The target is a DUF4352 domain-containing protein from Streptomyces.

Target sequence: MSVTVVSAKYVTPAEVGTTNKPQGQYVELTLTMKDTGKSPARVMTYGNLKWEDSSTAAQDVTTLEGVGTGASLDTEYKPGQSVTGKLVLDVARKGGVLSYTYTEDPDAEAVFKVKLPSA

Starting nanobody sequence: QVKLEESGGGSVQTGGSLRLTCAASGRTSSILSVGWFRQAPGKEREFVSGILWSGPITGYADSVKGRFTISRDNAKNTVDLQMNSLKPEDTAIYYCAAKVPVSEGGRRGVEFYWGQGTQVTVSS

In silico complex, binder last:
């Protein structure tokens, strides 16, 4: 899988049309994901993203349900297929890195990483 | 709620094989992935292998690659760990765990459900 960050910005609940308040900080990501391999790949962002920074070890993040329009990033990709879509995540603080892995292997290289804008 | 029960543990000699089974029951349609973890005496629990609940994607810790194989049986709601070429350092309690989405107030996160563990002992 390859990932292009189209945009990343910190948002308020009002800006994304929810009354849910963040526990930390909402970040809205627009990503283009593409299967650059020779096999199908399934993506499930709402169970396989972790957030970390220099002071916080990797932790699972929550996603906002019902936010965004268009295609879901969480689908099976055949070789050469791509999707552009949005996520809203609740991360502990501005900054840090999001990592995606296929499983719970803490030592595996992430399939992709997204560096979040600094505060 | 998801319940997990491990079976298949036991004692073998170095070079031997064992097959562990993790049987899932309850709301199994909500499982995202299942993993095997192990904890040796005096050490922290470590990842061994994992598999997505819907799809062929698997992962292995470097220490077990080429020796262990994870598989899933959709009809039985089981996840198996075939352990070949066992070494004394594989001695541990082996746990399976299911990653399950939870939704509360328009948010989606995850919870982990753990089995009770099964002992694997590899003698020299």
């Amino acid at each position: 899988m390859s990932v292009t960050v189209v945009s990343a910005k910190y948002v308020t609940p009002a800006e994304v049309g929810t009354t849910n308040k963040p526990q930390g900080q909402y970040v809205e990501l627009t990503l283009t994901m593409k299967d650059t391999g020779k096999s199908p790949a399934r993506v499930m962002t709402y169970g396989n993203l972790k957030w970390e920074d220099s002071s916080t070890a990797a932790q699972d993040v929550t996603t906002l349900e019902g936010v965004g329009t268009g295609a879901s990033l969480d689908t099976e990709y055949k070789p050469g297929q791509s999707v552009t879509g949005k996520l809203v995540l609740d991360v502990a603080r501005k900054g840090g890195v999001l990592s995606y892995t296929y499983t719970e292997d803490p030592d595996a290289e992430a399939v992709f990483k997204v560096k979040l804008p600094s505060a | 709620q998801v319940k997990l029960e491990e079976s298949g543990g036991g004692s073998v000699q170095t070079g031997g094989s064992l097959r562990l089974t993790c049987a899932a029951s309850g709301r199994t349609s909500s499982i995202l992935s299942v993993g095997w973890f192990r904890q040796a005496p005096g050490k922290e629990r470590e990842f061994v292998s994992g598999i997505l609940w819907s799809g062929p994607i698997t992962g292995y810790a470097d220490s077990v690659k080429g020796r262990f194989t994870i598989s899933r049986d959709n009809a039985k709601n089981t996840v198996d760990l075939q352990m070949n070429s066992l070494k004394p350092e594989d001695t541990a309690i082996y746990y399976c765990a299911a990653k399950v989405p939870v939704s509360e107030g328009g948010r989606r996160g995850v919870e982990f459900y753990w089995g009770q563990g099964t002992q694997v002992t590899v003698s020299s």

All structures and binding outcomes here are computed predictions, and none has been measured.

The starting nanobody is the first template, the best design so far, against which a candidate is judged. Its I51 in CDR2 grazes target T103, while R107 in CDR3 forms a salt bridge with target D90 and hydrogen bonds to target Y26 and the K21 backbone. How does I51T+R107P fare?

Result: The candidate ranks lower, with no reliable bound model. Proline cannot replace arginine's polar contacts, a likely cause, though I51T may contribute.

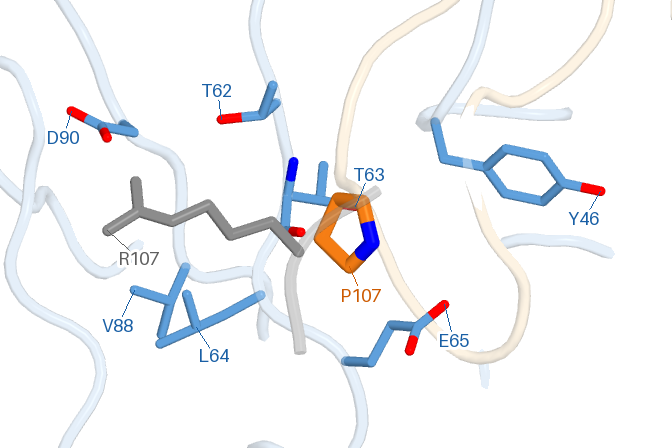
R107P is laid onto the template's pose near target E65 and D90, with the old side chain gray, the new one orange and target residues blue. Only one of the repeated predictions is pictured each time, with dashes for its possible hydrogen bonds; a bond that most other predictions lack is treated as absent in the text.

Binder G50 in CDR2 lightly contacts target T103. Binder R108 in CDR3 lies against target Y46, forms a salt bridge with target E65 and shares a backbone hydrogen bond with target T63. What does G50K+R108G do?

Result: The pair is predicted to weaken binding, and its placement is uncertain. Removing the arginine side chain or crowding in a lysine could each be responsible.

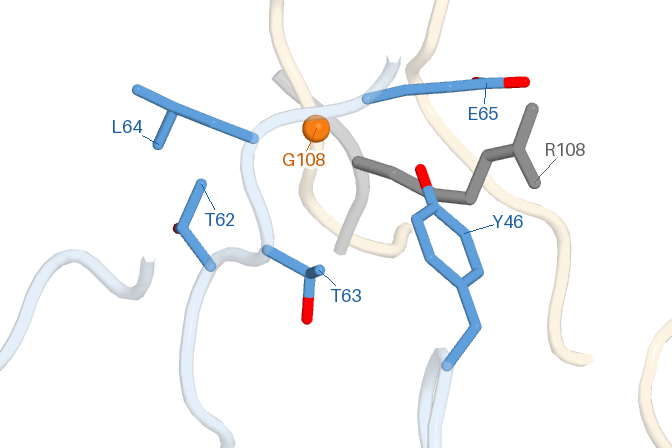
R108G is shown with target Y46, T63 and E65.

What follows from L32I, given that this CDR1 leucine rests on target M44 and Y46?

Result: The change is predicted to be tolerated, ranking about level, and the template stays. I32 keeps target Y46 but loses M44. New contacts elsewhere, including a salt bridge from binder K99 to target D60, may compensate.

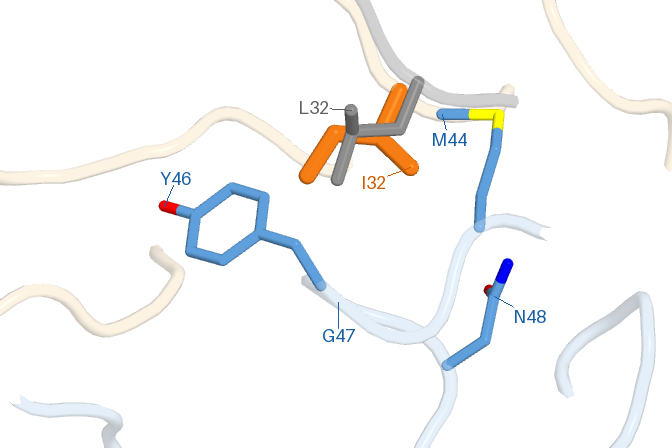
L32I appears beside target M44, Y46 and G47.

Binder S54 in CDR2 just reaches target R42, and G109 in CDR3 skims target Y46, V61 and T62. Where does S54T+G109A rank?

Result: It ranks lower and yields no dependable complex. Such faint original contacts do not explain the drop.

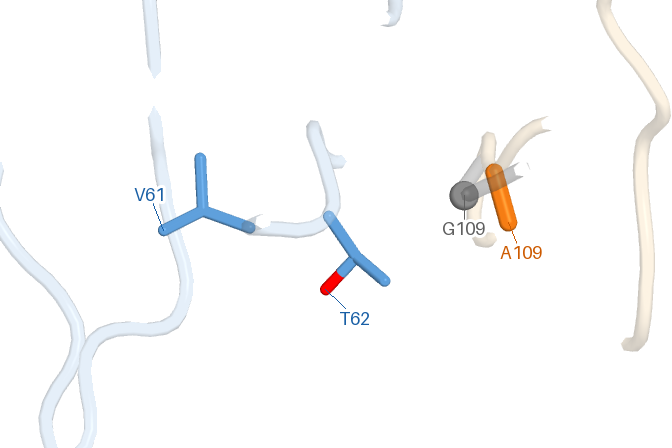
G109A is drawn with target V61 and T62.

I57L+R107T replaces a CDR2 isoleucine lying against target Y102 and the arginine that engages target K21, Y26 and D90. What is the effect?

Result: These changes are expected to hurt, and the binder cannot be placed with confidence. Threonine is short and neutral, so losing the salt bridge is again a plausible cause, though it is not isolated.

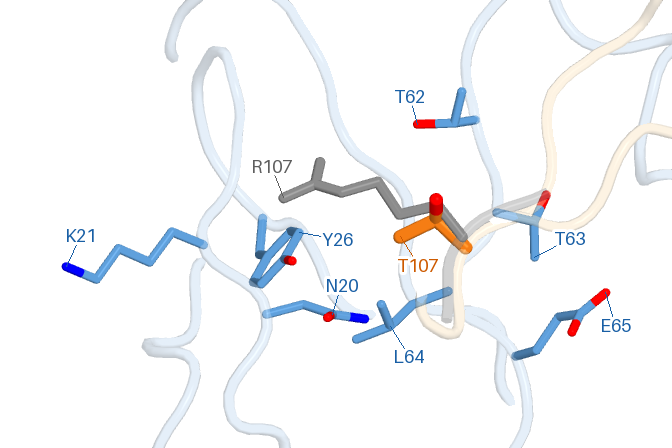
R107T is shown among target N20, K21, Y26 and T62.

How does S54D+I57F compare, when the serine only brushes target R42 and the isoleucine sits against target Y102?

Result: This candidate ranks higher and becomes the template. F57 covers both target Y102 and T103, while D54 makes no lasting contact. The broader aromatic surface may be what helps, but neither change is tested alone.

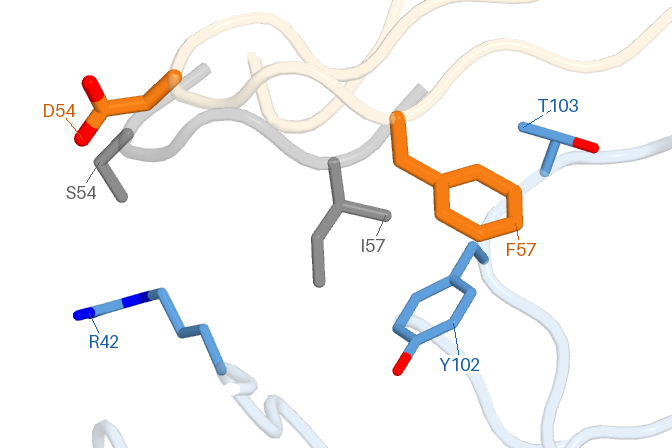
S54D+I57F appears with target R42, Y102 and T103.

Binder L32 now leans on target Y46, and G106 in CDR3 shares a backbone hydrogen bond with target E65. What happens with L32I+G106Y?

Result: The combination is predicted to be damaging, and no clear binding geometry emerges. Since L32I alone is tolerated on the earlier template, suspicion falls on tyrosine, which may not fit a turn shaped by glycine.

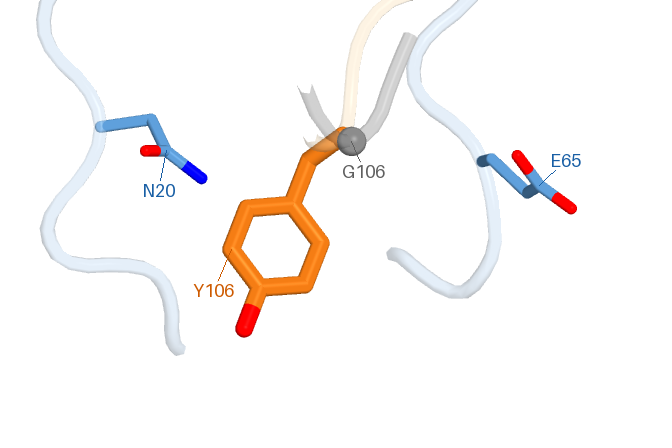
G106Y is drawn near target N20 and E65.

Binder P101 in CDR3 rests against target Y46. What does P101R do to this template?

Result: It ranks far lower, without a trustworthy bound structure. Proline's rigidity may support the loop in this particular sequence, although no new contacts are available to check that idea.

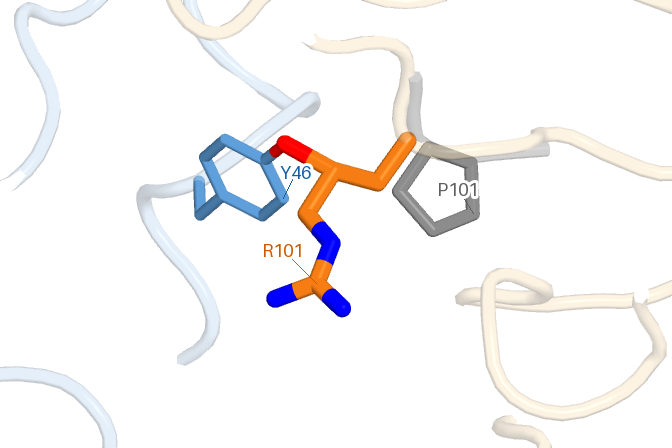
P101R is shown beside target Y46.

L32P+R108K alters two binder residues that touch target Y46, of which R108 also engages target T63 and E65. How does it fare?

Result: Binding is predicted to weaken greatly, and the pose is unresolved. Keeping the positive charge is not enough in this pair: lysine may fit less well, proline may distort CDR1, or both.

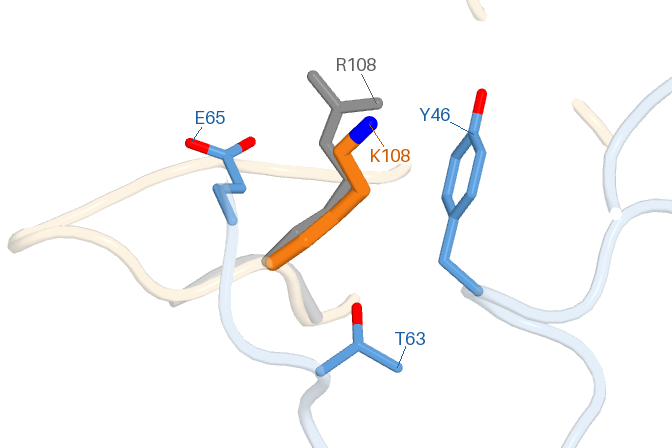
R108K appears with target Y46, T63 and E65.

Binder L52 in CDR2 contacts target Y102, while G109 lies at the fringe of target Y46, V61 and T62. What comes of L52M+G109T?

Result: The pair is predicted to be advantageous and is carried forward. Both new residues keep their predecessors' contacts. Binder K99 gains a salt bridge to target D60 but approaches the like-charged target K50, and binder F57 loses target T103. A small resettling of the interface may underlie the gain.

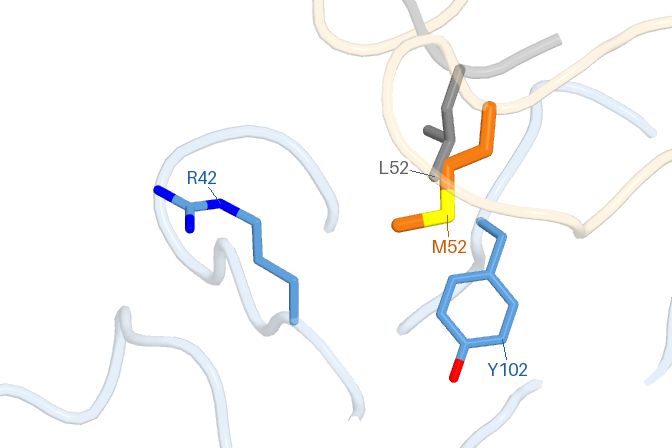
L52M is drawn with target R42 and Y102.

With L52M+G109T in place, binder P101 still lies against target Y46. How does P101R rank here?

Result: It ranks higher and joins the template. R101 retains the contact with target Y46, to which the binder V102 backbone adds a hydrogen bond. Binder M52 reaches target R42, while binder R107 loses its bond to target Y26. The reversal suggests that L52M+G109T lets the loop accommodate arginine, so a change's effect can depend on the surrounding sequence.

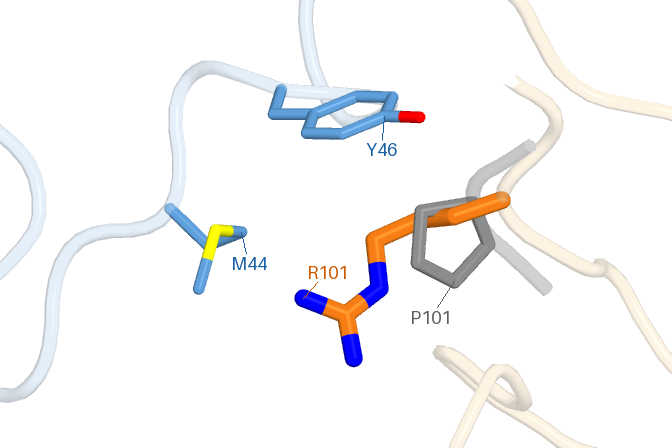
P101R is shown with target M44 and Y46.

What is the effect of F112R, at a CDR3 phenylalanine that sits against target E104?

Result: The change is predicted to strengthen binding and is kept. R112 forms salt bridges with target D60 and E104, which probably outweigh its closeness to the positive target K50. Binder K99 moves off target D60 and K50 and hydrogen bonds to target N48.

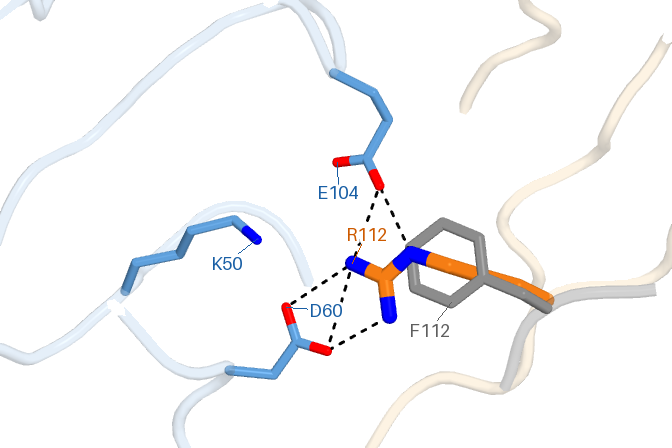
F112R appears among target K50, D60 and E104.

Binder R107 now touches target T62 and pairs with target D90, while R112 bridges target D60 and E104. Where does R107Q+R112H stand?

Result: It ranks far below the template. Q107 lies against target N20 and T62 without a salt bridge, and H112 scarcely reaches its two acidic neighbours. Lost charge pairing at both sites is the likely reason.

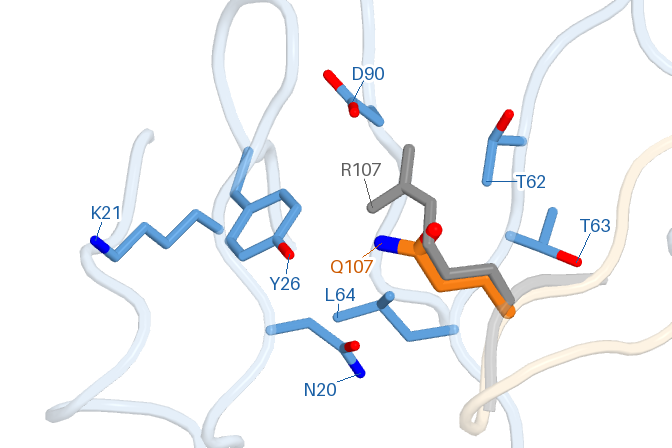
R107Q is drawn with target N20, T62 and D90.

Binder S103 in CDR3 hydrogen bonds to target E65, and R112 pairs with target D60 and E104. What does S103P+R112K bring?

Result: This pair is expected to hurt badly. P103 loses the hydrogen bond and merely grazes target Y46, K112 bridges only to target E104, and binder V102 loses its bond to target Y46. Proline may disturb the loop, and lysine seems less able than arginine to span two acids.

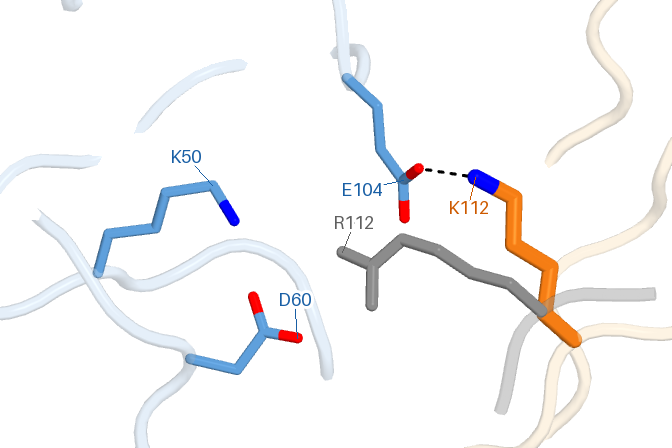
R112K is shown near target K50, D60 and E104.

How does R101E+S103G fare, given that binder R101 rests on target Y46 and S103 bonds to target E65?

Result: The candidate is predicted to weaken binding. E101 still contacts target Y46, but G103 has no stable partner, and the bond from binder V102 to target Y46 disappears. Losing the serine hydroxyl may matter, as may adding negative charge near an acidic surface.

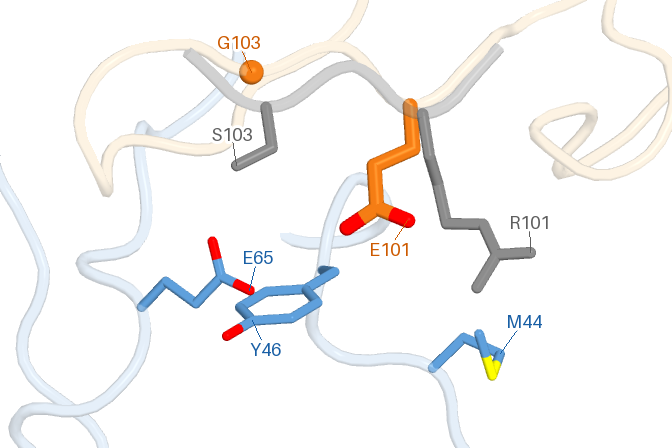
R101E+S103G appears with target M44, Y46 and E65.

Binder D54 by now forms a salt bridge with target R42, and the backbone of G105 in CDR3 hydrogen bonds to target N20. What happens with D54Q+G105H?

Result: The changes are expected to help and are adopted. Q54 hardly contacts target R42, H105 preserves the backbone bond, and binder R107 regains its bond to the target K21 backbone. With a salt bridge lost, the contacts do not clearly explain the gain.

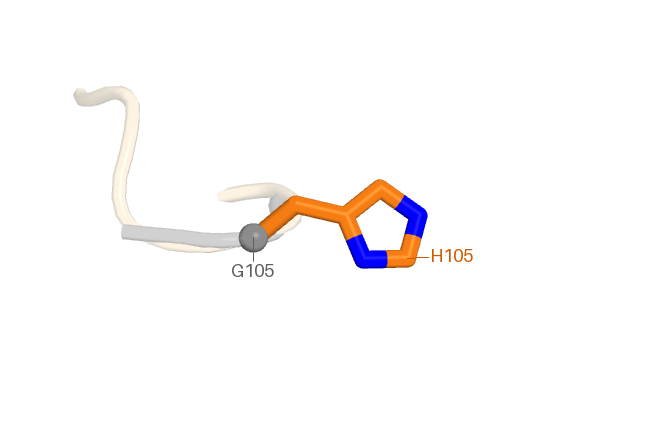
G105H is shown with no target residue near enough to draw.

This candidate is the best overall. It carries L52M+S54Q+I57F+P101R+G105H+G109T+F112R, ranks far higher than the starting nanobody and has a confidently predicted interface.

Final sequence: QVKLEESGGGSVQTGGSLRLTCAASGRTSSILSVGWFRQAPGKEREFVSGIMWQGPFTGYADSVKGRFTISRDNAKNTVDLQMNSLKPEDTAIYYCAAKVRVSEHGRRTVERYWGQGTQVTVSS

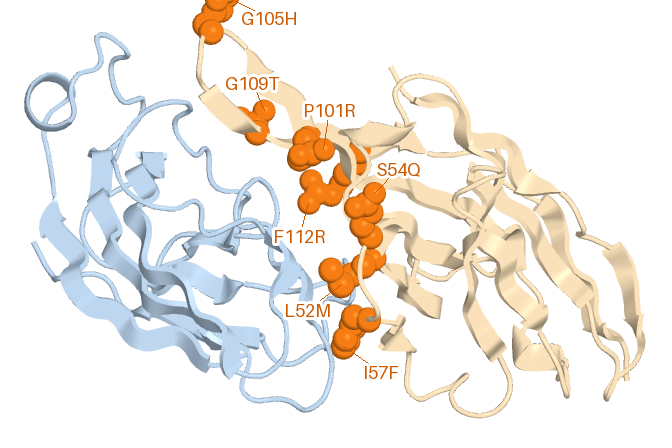
The whole final complex has the target in pale blue, the binder in pale orange and side chains that differ from the start as orange spheres.

The predictions favor a binder whose CDR3 meets the target's acids with long, positive side chains: R107 for target D90, K99 for target E104, and R112 for both target D60 and E104. They also favor keeping binder R108 against target Y46 and E65, along with the S103 hydroxyl and a glycine at 106 for hydrogen bonds to target E65. Arginine at 101 suits target Y46, but is favored only once L52M+G109T is present.

Around this polar core, the preferred side chains are hydrophobic: binder L32 on target M44 and G47, M52 and an aromatic F57 on target Y102, and framework F47 on target E104 through P106. Position 54 does not need a negative charge.

The predictions argue against removing the arginines at 107, 108 and 112, swapping either of the latter two for lysine, replacing S103, enlarging G106 or introducing proline into the contacting loops. These warnings come from paired changes, so the cost of each one alone remains uncertain.